**The target surface**

Which part of the target does the binder cover? The target is the Plasmid stabilization protein from unclassified Bacteroidota, and the binder is a nanobody. The covered surface is mostly helical, with smaller contributions from a strand and a loop. It has a greasy side and a polar side where histidines and charged residues gather. No laboratory binding measurements stand behind this page: every structure and every effect described here is computed.

Target sequence: MELIVNGQFYRDISNYTNHHLLGEINKAMSVVENSQNINQIQYLKKLAQYKIHYRIQVANDYRIGIIIRGNTVWFARFGHRNIFYKKLFP

Starting binder sequence: QVQLVESGGGLVQPRGSLRLSCAASGFTFSSYLMSWYRQAPGKEREMVSTIFPVPGITNYSDSVKGRFTISRDNAKNTVYLHMNSLKPEDTAVYYCNAYWGDDDPWGQGTQVTVSS

This is the structural model for those sequences.
Amino acid sequence: MELIVNGQFYRDISNYTNHHLLGEINKAMSVVENSQNINQIQYLKKLAQYKIHYRIQVANDYRIGIIIRGNTVWFARFGHRNIFYKKLFP
Amino acid sequence: QVQLVESGGGLVQPRGSLRLSCAASGFTFSSYLMSWYRQAPGKEREMVSTIFPVPGITNYSDSVKGRFTISRDNAKNTVYLHMNSLKPEDTAVYYCNAYWGDDDPWGQGTQVTVSS
Repeated sequence: MELIVNGQFYRDISNYTNHHLLGEINKAMSVVENSQNINQIQYLKKLAQYKIHYRIQVANDYRIGIIIRGNTVWFARFGHRNIFYKKLFP
Repeated sequence: QVQLVESGGGLVQPRGSLRLSCAASGFTFSSYLMSWYRQAPGKEREMVSTIFPVPGITNYSDSVKGRFTISRDNAKNTVYLHMNSLKPEDTAVYYCNAYWGDDDPWGQGTQVTVSS
């Protein structure tokens, strides 16, 4: 699938320096890029009441917010689960 | 065989600049997150900067933000660290790393010494 990364996603992850977390973010993005469809993306869940908004669980407590249209995946937001759904995404 | 070879270290005066290089071989360089770490005598190895294979994604430790720039050249299988405004506290052995998840490959290191 094609990846597009928005500016806010860059800013969200730029504040993290933990090697394991950054590596797990990279693995999740690589899985999406190498996937042919959404069914091949692990830890993916659609947001309730949203048609095209999903999250990927990373390192248990973190979430990547994505928007899927056709074969294109937009990486929109990243954050800790405690603030992700309330303040960051959708 | 997998190799990471750092170069470009040396002795430099405060507020000087250096460019470190890390040449990679034996794996698909363009698919991996690459990092620079450093270790000063008597201290633990610490993250300096990280660059994702996805273009435009970089991270810096607070101690180097605004002074250091990480970049990569996938055609040359090389990651760079351009260090500006160097300080004595930047004195360390600098190591290149690729994130594999398990048994990550590391380079041999290159010494950077900023004279006081």

Residues are numbered sequentially along each chain. On the target, I13, L22, I25 and M29 supply much of the greasy side, with N26 among them; H19, H20, E24 and K27 are on the polar side. In the starting model, the binder's second loop (CDR2) lays F52 and I57 over the greasy side. L33 of the first loop (CDR1) rests on L22 and N26. Y99 and D104 of the third loop (CDR3) meet the polar side, and framework residue Y37 hydrogen-bonds to H19.

**Step 1: N to S at position 97**

Problem: Position 97 is at the start of the binder's CDR3. What happens when its asparagine becomes the smaller serine?

Solution: This substitution is predicted to be harmless, with no real change in either direction. N97 makes only a slight contact with target H19, and S97 makes no lasting one. Probably there is little here to lose. The template stays as it is.

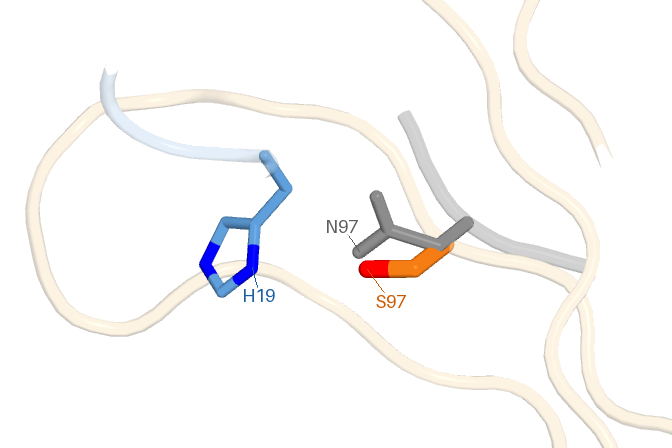
Close-up of N to S at position 97, with the old side chain in gray, the new one in orange and target residue H19 in blue. Only one of the repeated predictions is pictured each time, with dashes for its possible hydrogen bonds; the discussion ignores those that don't recur across predictions.

**Step 2: L to D at position 33**

Problem: Position 33 is in CDR1. Can its greasy leucine be exchanged for a negatively charged aspartate?

Solution: No, the substitution is predicted to be very harmful. L33 sits against target L22 and N26, whereas with D33 the model finds no placement it can trust. A likely reason is that a charge is poorly suited to a spot beside greasy L22. The template keeps L33.

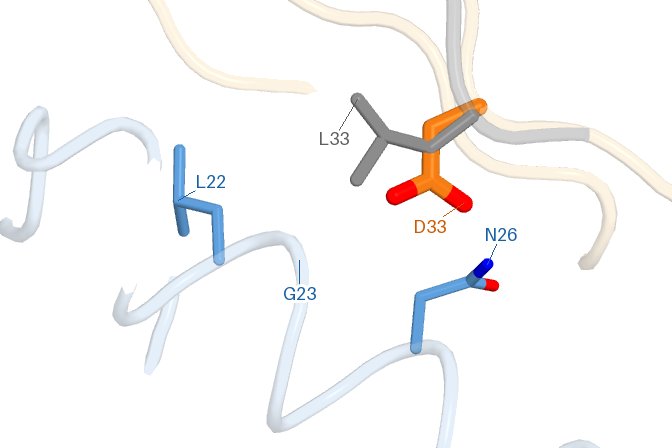
Close-up of L to D at position 33, the variant laid onto the earlier design's pose, with target residues L22, G23 and N26.

**Step 3: Y to P at position 99**

Problem: Position 99 is in CDR3. What if its large, aromatic tyrosine becomes a compact proline?

Solution: The substitution is predicted to be harmless overall, but the binder shifts on the target. Y99 lies against H19, G23 and K27 and hydrogen-bonds to E24; P99 lies against H19, L22 and G23, without that hydrogen bond. Elsewhere, F52 loses I25 and N26, and P53 loses N26. In exchange, the backbone of S31 hydrogen-bonds to Y10, and Y32 reaches N26 and M29. These gains may offset the losses, so the result doesn't show that tyrosine is idle in the original placement. The template is unchanged.

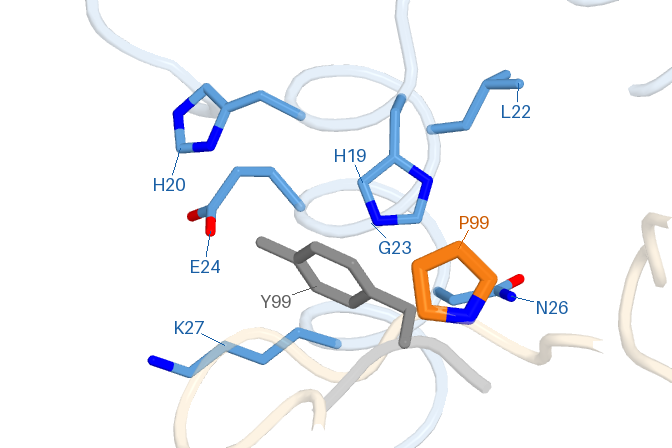
Close-up of Y to P at position 99, with target residues H19, H20, L22, G23, E24, N26 and K27.

**Step 4: T to N at position 58**

Problem: Position 58 is near the end of CDR2. Does asparagine, a slightly larger polar residue, serve as well as threonine?

Solution: It is predicted to be plainly harmful. T58 only grazes target S14, and N58 leaves the model without a dependable binding arrangement. So slight a contact doesn't account for the loss, and the cause remains open. T58 stays in the template.

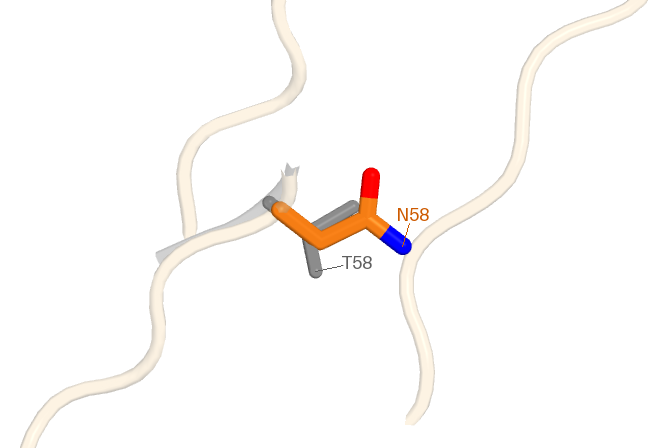
Close-up of T to N at position 58, where no target residue is close enough to be drawn.

**Step 5: F to Y at position 52**

Problem: Position 52 is in CDR2. Tyrosine keeps phenylalanine's aromatic ring and adds a hydroxyl group. Is that addition tolerated?

Solution: A strongly harmful effect is predicted. F52 nestles among target I13, L22, I25, N26 and M29, mostly greasy company. With Y52, no reliable pose emerges. The added polar group probably sits badly in such surroundings. The template retains F52.

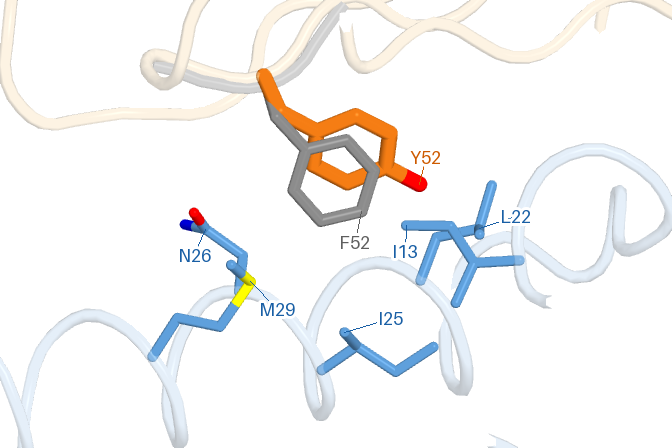
Close-up of F to Y at position 52, the variant laid onto the earlier design's pose, with target residues I13, L22, I25, N26 and M29.

**Step 6: S to D at position 31**

Problem: Position 31 is in CDR1. What does a negative charge do here in place of serine's small hydroxyl?

Solution: The substitution is predicted to be helpful. S31 has only a passing contact with target N26, while the backbone of D31 hydrogen-bonds to it. That bond is a plausible part of the gain, but it doesn't come from the new side chain, whose own role the contacts leave unclear. D31 is carried forward in the template.

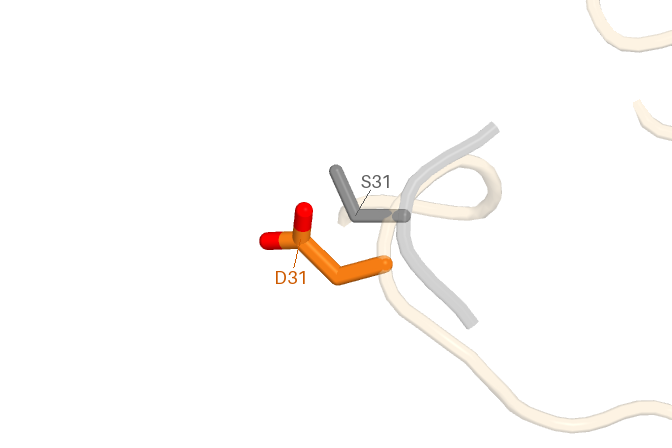
Close-up of S to D at position 31, where no target residue is close enough to be drawn.

**Step 7: L to Y at position 33**

Problem: With D31 in place, position 33 is changed again. Could a large aromatic tyrosine replace the leucine?

Solution: This is predicted to be very harmful. L33 still rests on target L22 and N26, but the model can't settle Y33 into a convincing pose. Tyrosine is bulkier than leucine and carries a polar group, so either feature may be at fault. L33 remains in the template.

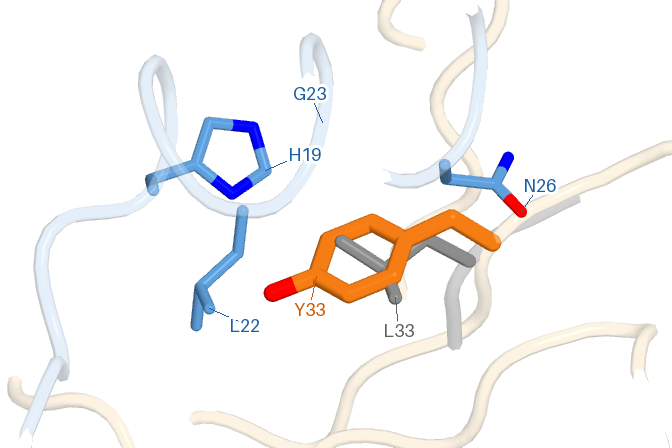
Close-up of L to Y at position 33, with target residues H19, L22, G23 and N26.

**Step 8: I to V at position 57**

Problem: Position 57 is in CDR2. Valine is greasy like isoleucine, only slightly smaller. Is the trimmed side chain enough?

Solution: The substitution is predicted to be very harmful. I57 touches target V5, Y10, I13 and M29, whereas V57 yields no pose worth relying on. Lost bulk against these neighbors is the likeliest reason, though the effect is large for so small a trim. The template keeps I57.

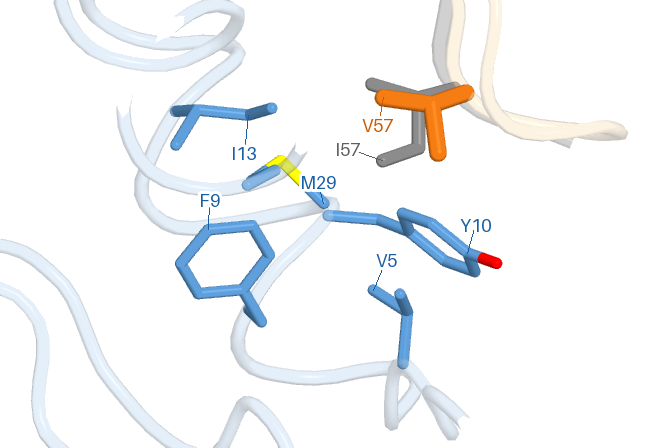
Close-up of I to V at position 57, with target residues V5, F9, Y10, I13 and M29.

**Step 9: F to L at position 52**

Problem: What if position 52 stays greasy but gives up its aromatic ring, with leucine replacing phenylalanine?

Solution: The prediction is plainly harmful. In the current template F52 lies against target I13, L22, I25 and N26; L52 gives no trustworthy placement. Leucine is greasy too, so the missing aromatic ring, with its greater size, probably matters. F52 stays.

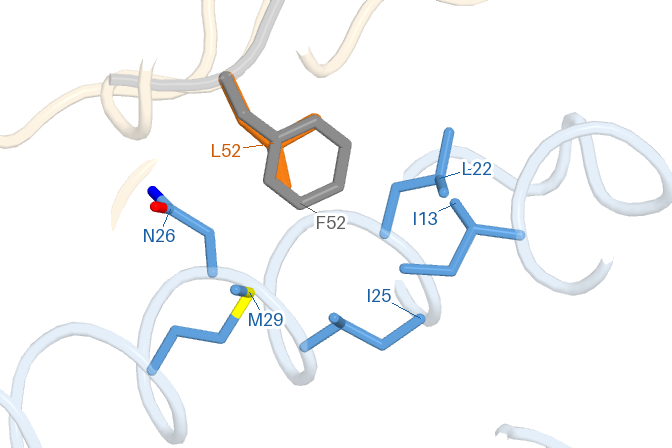
Close-up of F to L at position 52, with target residues I13, L22, I25, N26 and M29.

**Step 10: T to L at position 50**

Problem: Position 50 is at the start of CDR2. Would a larger, greasier leucine improve on threonine?

Solution: Far from it: the substitution is predicted to be very harmful. T50 rests on target L22, and L50 leaves the binder without a clear pose. Greasy chemistry alone should suit L22, so the extra bulk is the more likely problem. The template holds on to T50.

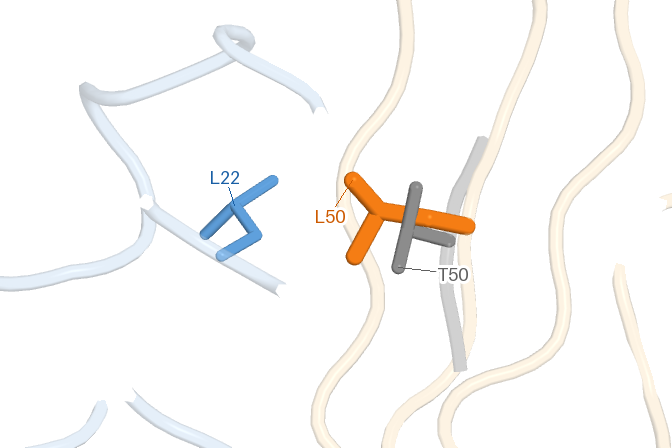
Close-up of T to L at position 50, with target residue L22.

**Step 11: F to P at position 52**

Problem: Proline is smaller than phenylalanine, and not aromatic. Can it fill position 52?

Solution: It is predicted to be very harmful. F52 has the same partners as before, target I13, L22, I25 and N26, and P52 produces no arrangement that can be believed. The small side chain probably covers too little of this greasy patch. The template does not change.

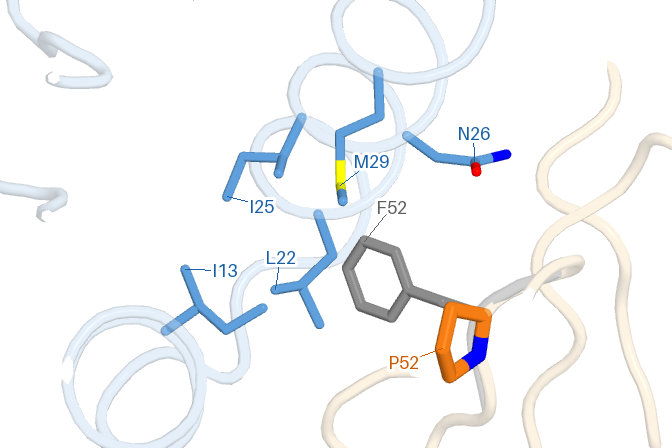
Close-up of F to P at position 52, the variant laid onto the earlier design's pose, with target residues I13, L22, I25, N26 and M29.

**Step 12: Y to R at position 99**

Problem: Arginine is long and positively charged. How does it fare at position 99 in place of tyrosine?

Solution: The effect is predicted to be very harmful. In this template Y99 lies against target H19, H20 and G23 and hydrogen-bonds to H20. R99 has no dependable pose. Its positive charge may be unwelcome beside two histidines, which can themselves carry positive charge. Y99 is kept.

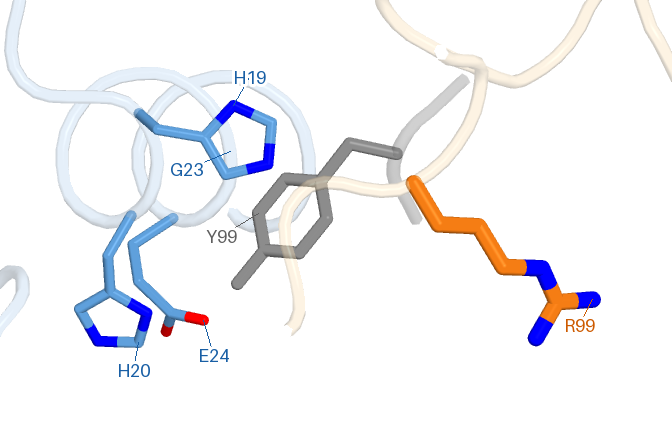
Close-up of Y to R at position 99, the variant laid onto the earlier design's pose, with target residues H19, H20, G23 and E24.

**Step 13: D to S at position 104**

Problem: Position 104 is late in CDR3. Is serine's small polar side chain a fair substitute for aspartate's negative charge?

Solution: No; the substitution is predicted to be very harmful. D104 hydrogen-bonds to target H19 and lies against it, while S104 leaves the model with no firm answer on placement. A negative charge suits a histidine well, and serine has none to offer. D104 remains.

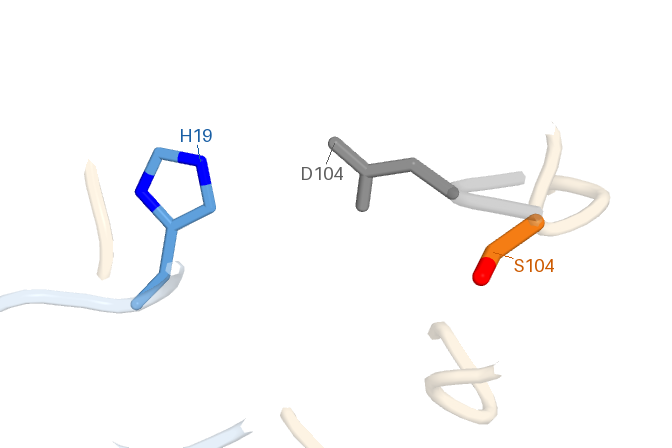
Close-up of D to S at position 104, with target residue H19.

**Step 14: G to T at position 56**

Problem: Position 56 is in CDR2, where glycine has no side chain. Is there room for threonine?

Solution: The substitution is predicted to be plainly harmful. Both G56 and T56 only brush target Y10. Nearby, V54 loses its contact with M29 while P55 gains one. These small exchanges don't explain the result; the added bulk may disturb the loop. The template keeps G56.

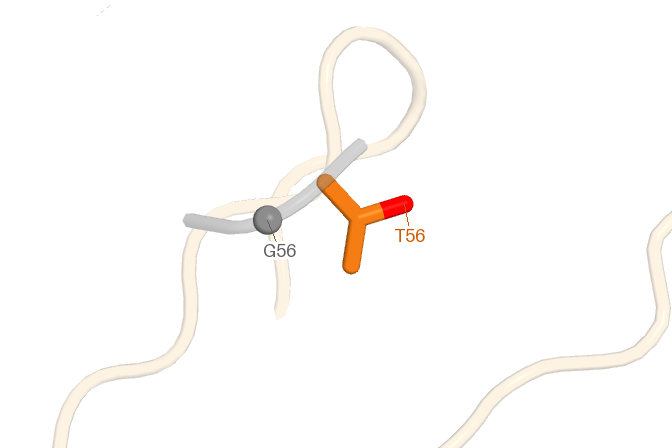
Close-up of G to T at position 56, the old binder laid onto the new pose, where no target residue is close enough to be drawn.

**Step 15: P to S at position 53**

Problem: Position 53 is in CDR2. What changes when its proline becomes a small, polar serine?

Solution: The substitution is predicted to be very helpful. P53 simply rests on target N26, whereas S53 hydrogen-bonds to it through both backbone and side chain. A polar serine is a natural match for a polar asparagine. Elsewhere, L33 gains G23, V54 gains L3 and Y99 hydrogen-bonds to E24, while the side chain of N59 loses its hydrogen bond to the backbone of I13. S53 joins D31 in the template.

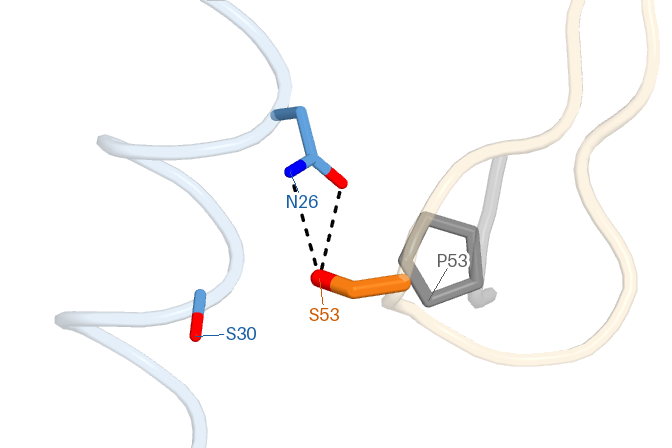
Close-up of P to S at position 53, with target residues N26 and S30.

**Step 16: P to G at position 55**

Problem: Position 55 is in the same loop. What if its proline gives way to glycine, leaving no side chain?

Solution: This is predicted to be helpful. P55 has a faint contact with target E33; G55 has equally faint ones with V5 and M29. L33 also gains contact with H19. Removing the side chain may let the loop settle more easily, but the contacts offer only thin support for that. G55 enters the template alongside D31 and S53.

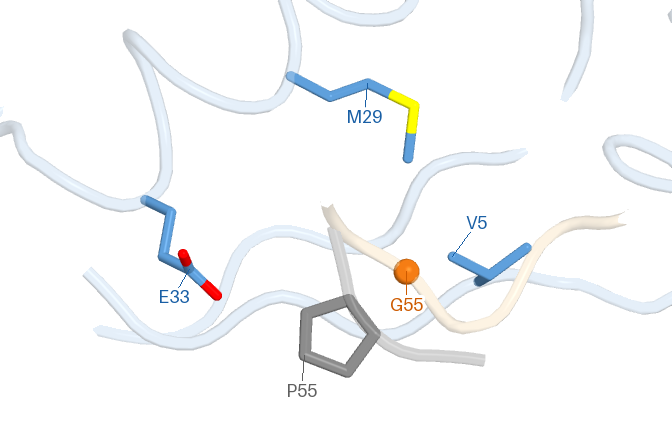
Close-up of P to G at position 55, with target residues V5, M29 and E33.

**Step 17: L to V at position 33**

Problem: Valine is greasy like leucine but smaller. Does position 33 accept it?

Solution: The substitution is predicted to be plainly harmful. L33 now touches target H19, L22, G23 and N26, while V33 keeps only G23 and N26. The shorter side chain probably can't cover the same area. The template retains L33.

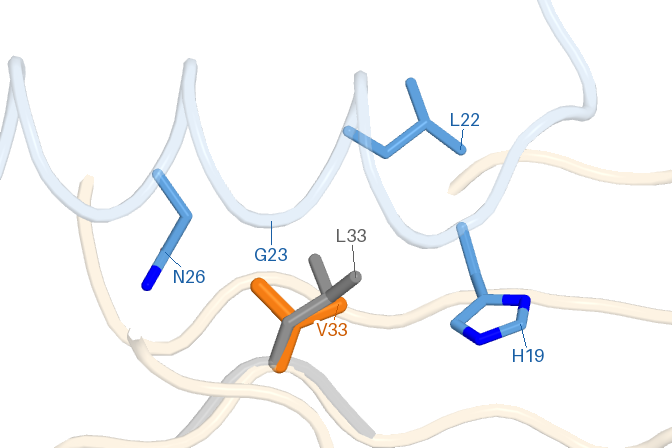
Close-up of L to V at position 33, with target residues H19, L22, G23 and N26.

**Step 18: Y to H at position 99**

Problem: Histidine is aromatic and polar, like tyrosine, but smaller. Can it take over at position 99?

Solution: It is predicted to be very harmful. Y99 lies against target H19, H20 and G23 and hydrogen-bonds to E24. H99 keeps only H19, which it touches and whose backbone its side chain hydrogen-bonds. The backbone bond from D31 to N26 disappears, as do L33's contacts with H19 and G23. The smaller ring probably reaches fewer partners. Y99 stays.

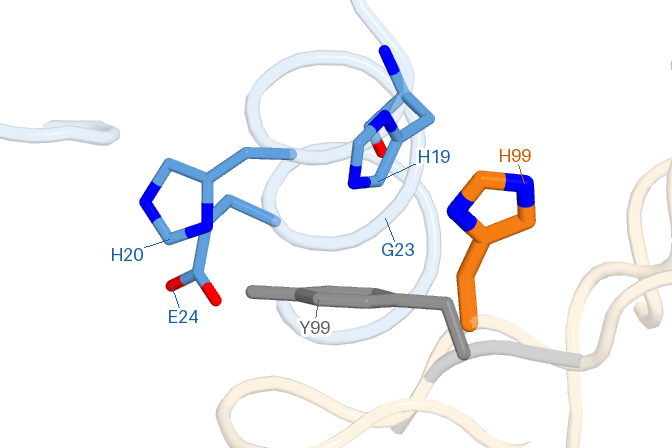
Close-up of Y to H at position 99, with target residues H19, H20, G23 and E24.

**Step 19: T to R at position 58**

Problem: Position 58 is changed once more. What does a long, positively charged arginine do in place of threonine?

Solution: It is predicted to be harmless, neither better nor worse to any real degree. T58 now hydrogen-bonds to target Y10 through both backbone and side chain, and R58 has no lasting contact. Losing two hydrogen bonds might be expected to cost something, and the contacts don't show why it doesn't. The template stands.

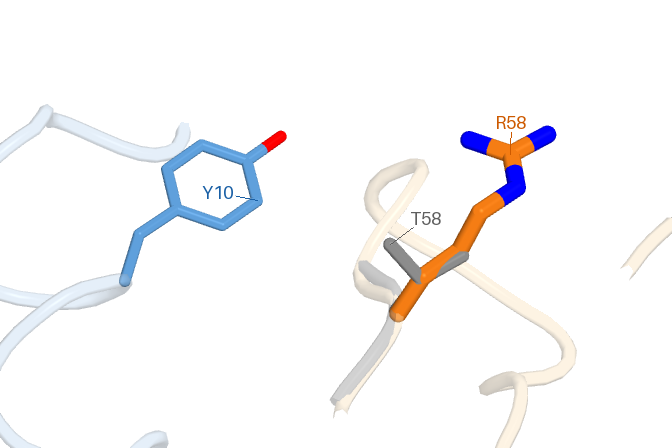
Close-up of T to R at position 58, with target residue Y10.

**The final design**

Which design comes out best? It is the template from step 16, carrying D31, S53 and G55, and it is predicted to be far better than the starting design.

Final binder sequence: QVQLVESGGGLVQPRGSLRLSCAASGFTFSDYLMSWYRQAPGKEREMVSTIFSVGGITNYSDSVKGRFTISRDNAKNTVYLHMNSLKPEDTAVYYCNAYWGDDDPWGQGTQVTVSS

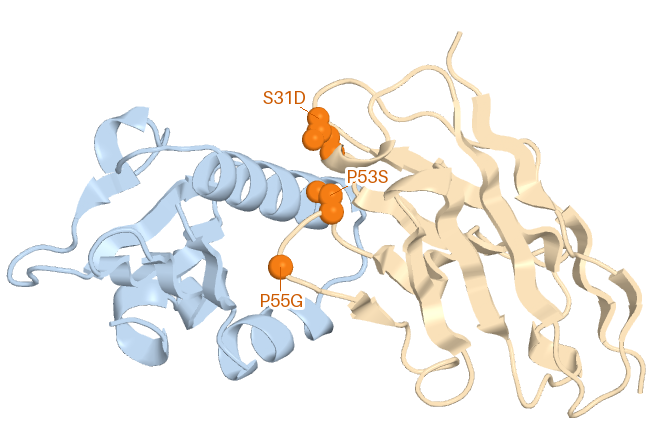
The whole final complex, with the target in pale blue, the binder in pale orange and the side chains that differ from the start as orange spheres.

**What the target asks for**

What do the predictions favor in a binder for this surface? Over the greasy patch of I13, L22, I25 and M29, they favor phenylalanine at position 52: tyrosine, leucine and proline are all predicted to be harmful there. Position 33 favors leucine, since aspartate, tyrosine and valine all fare worse; a greasy side chain of just that size seems to fit. Isoleucine is favored at position 57 over valine, and threonine at 50 over leucine, though each rests on a single comparison.

What suits the polar side? Aspartate at position 104, facing H19 and H20, is favored over serine. Tyrosine at 99 is favored over arginine and histidine; proline is predicted to match it, but only with the binder shifted and before the later substitutions. At N26, small polar serine at position 53 gives the largest predicted gain, and aspartate at 31 adds a backbone hydrogen bond.

What about the rest of CDR2? Glycine is favored at both 55 and 56, so added bulk there looks unwise. Position 58 is harder to read: asparagine is predicted to be harmful and arginine harmless, in different templates. Position 97 tolerates serine and seems to matter little.

What is best avoided? The predictions warn against charge or extra polarity in the greasy patch, against trimming the side chains that fill it, and against positive charge at position 99 beside the histidines.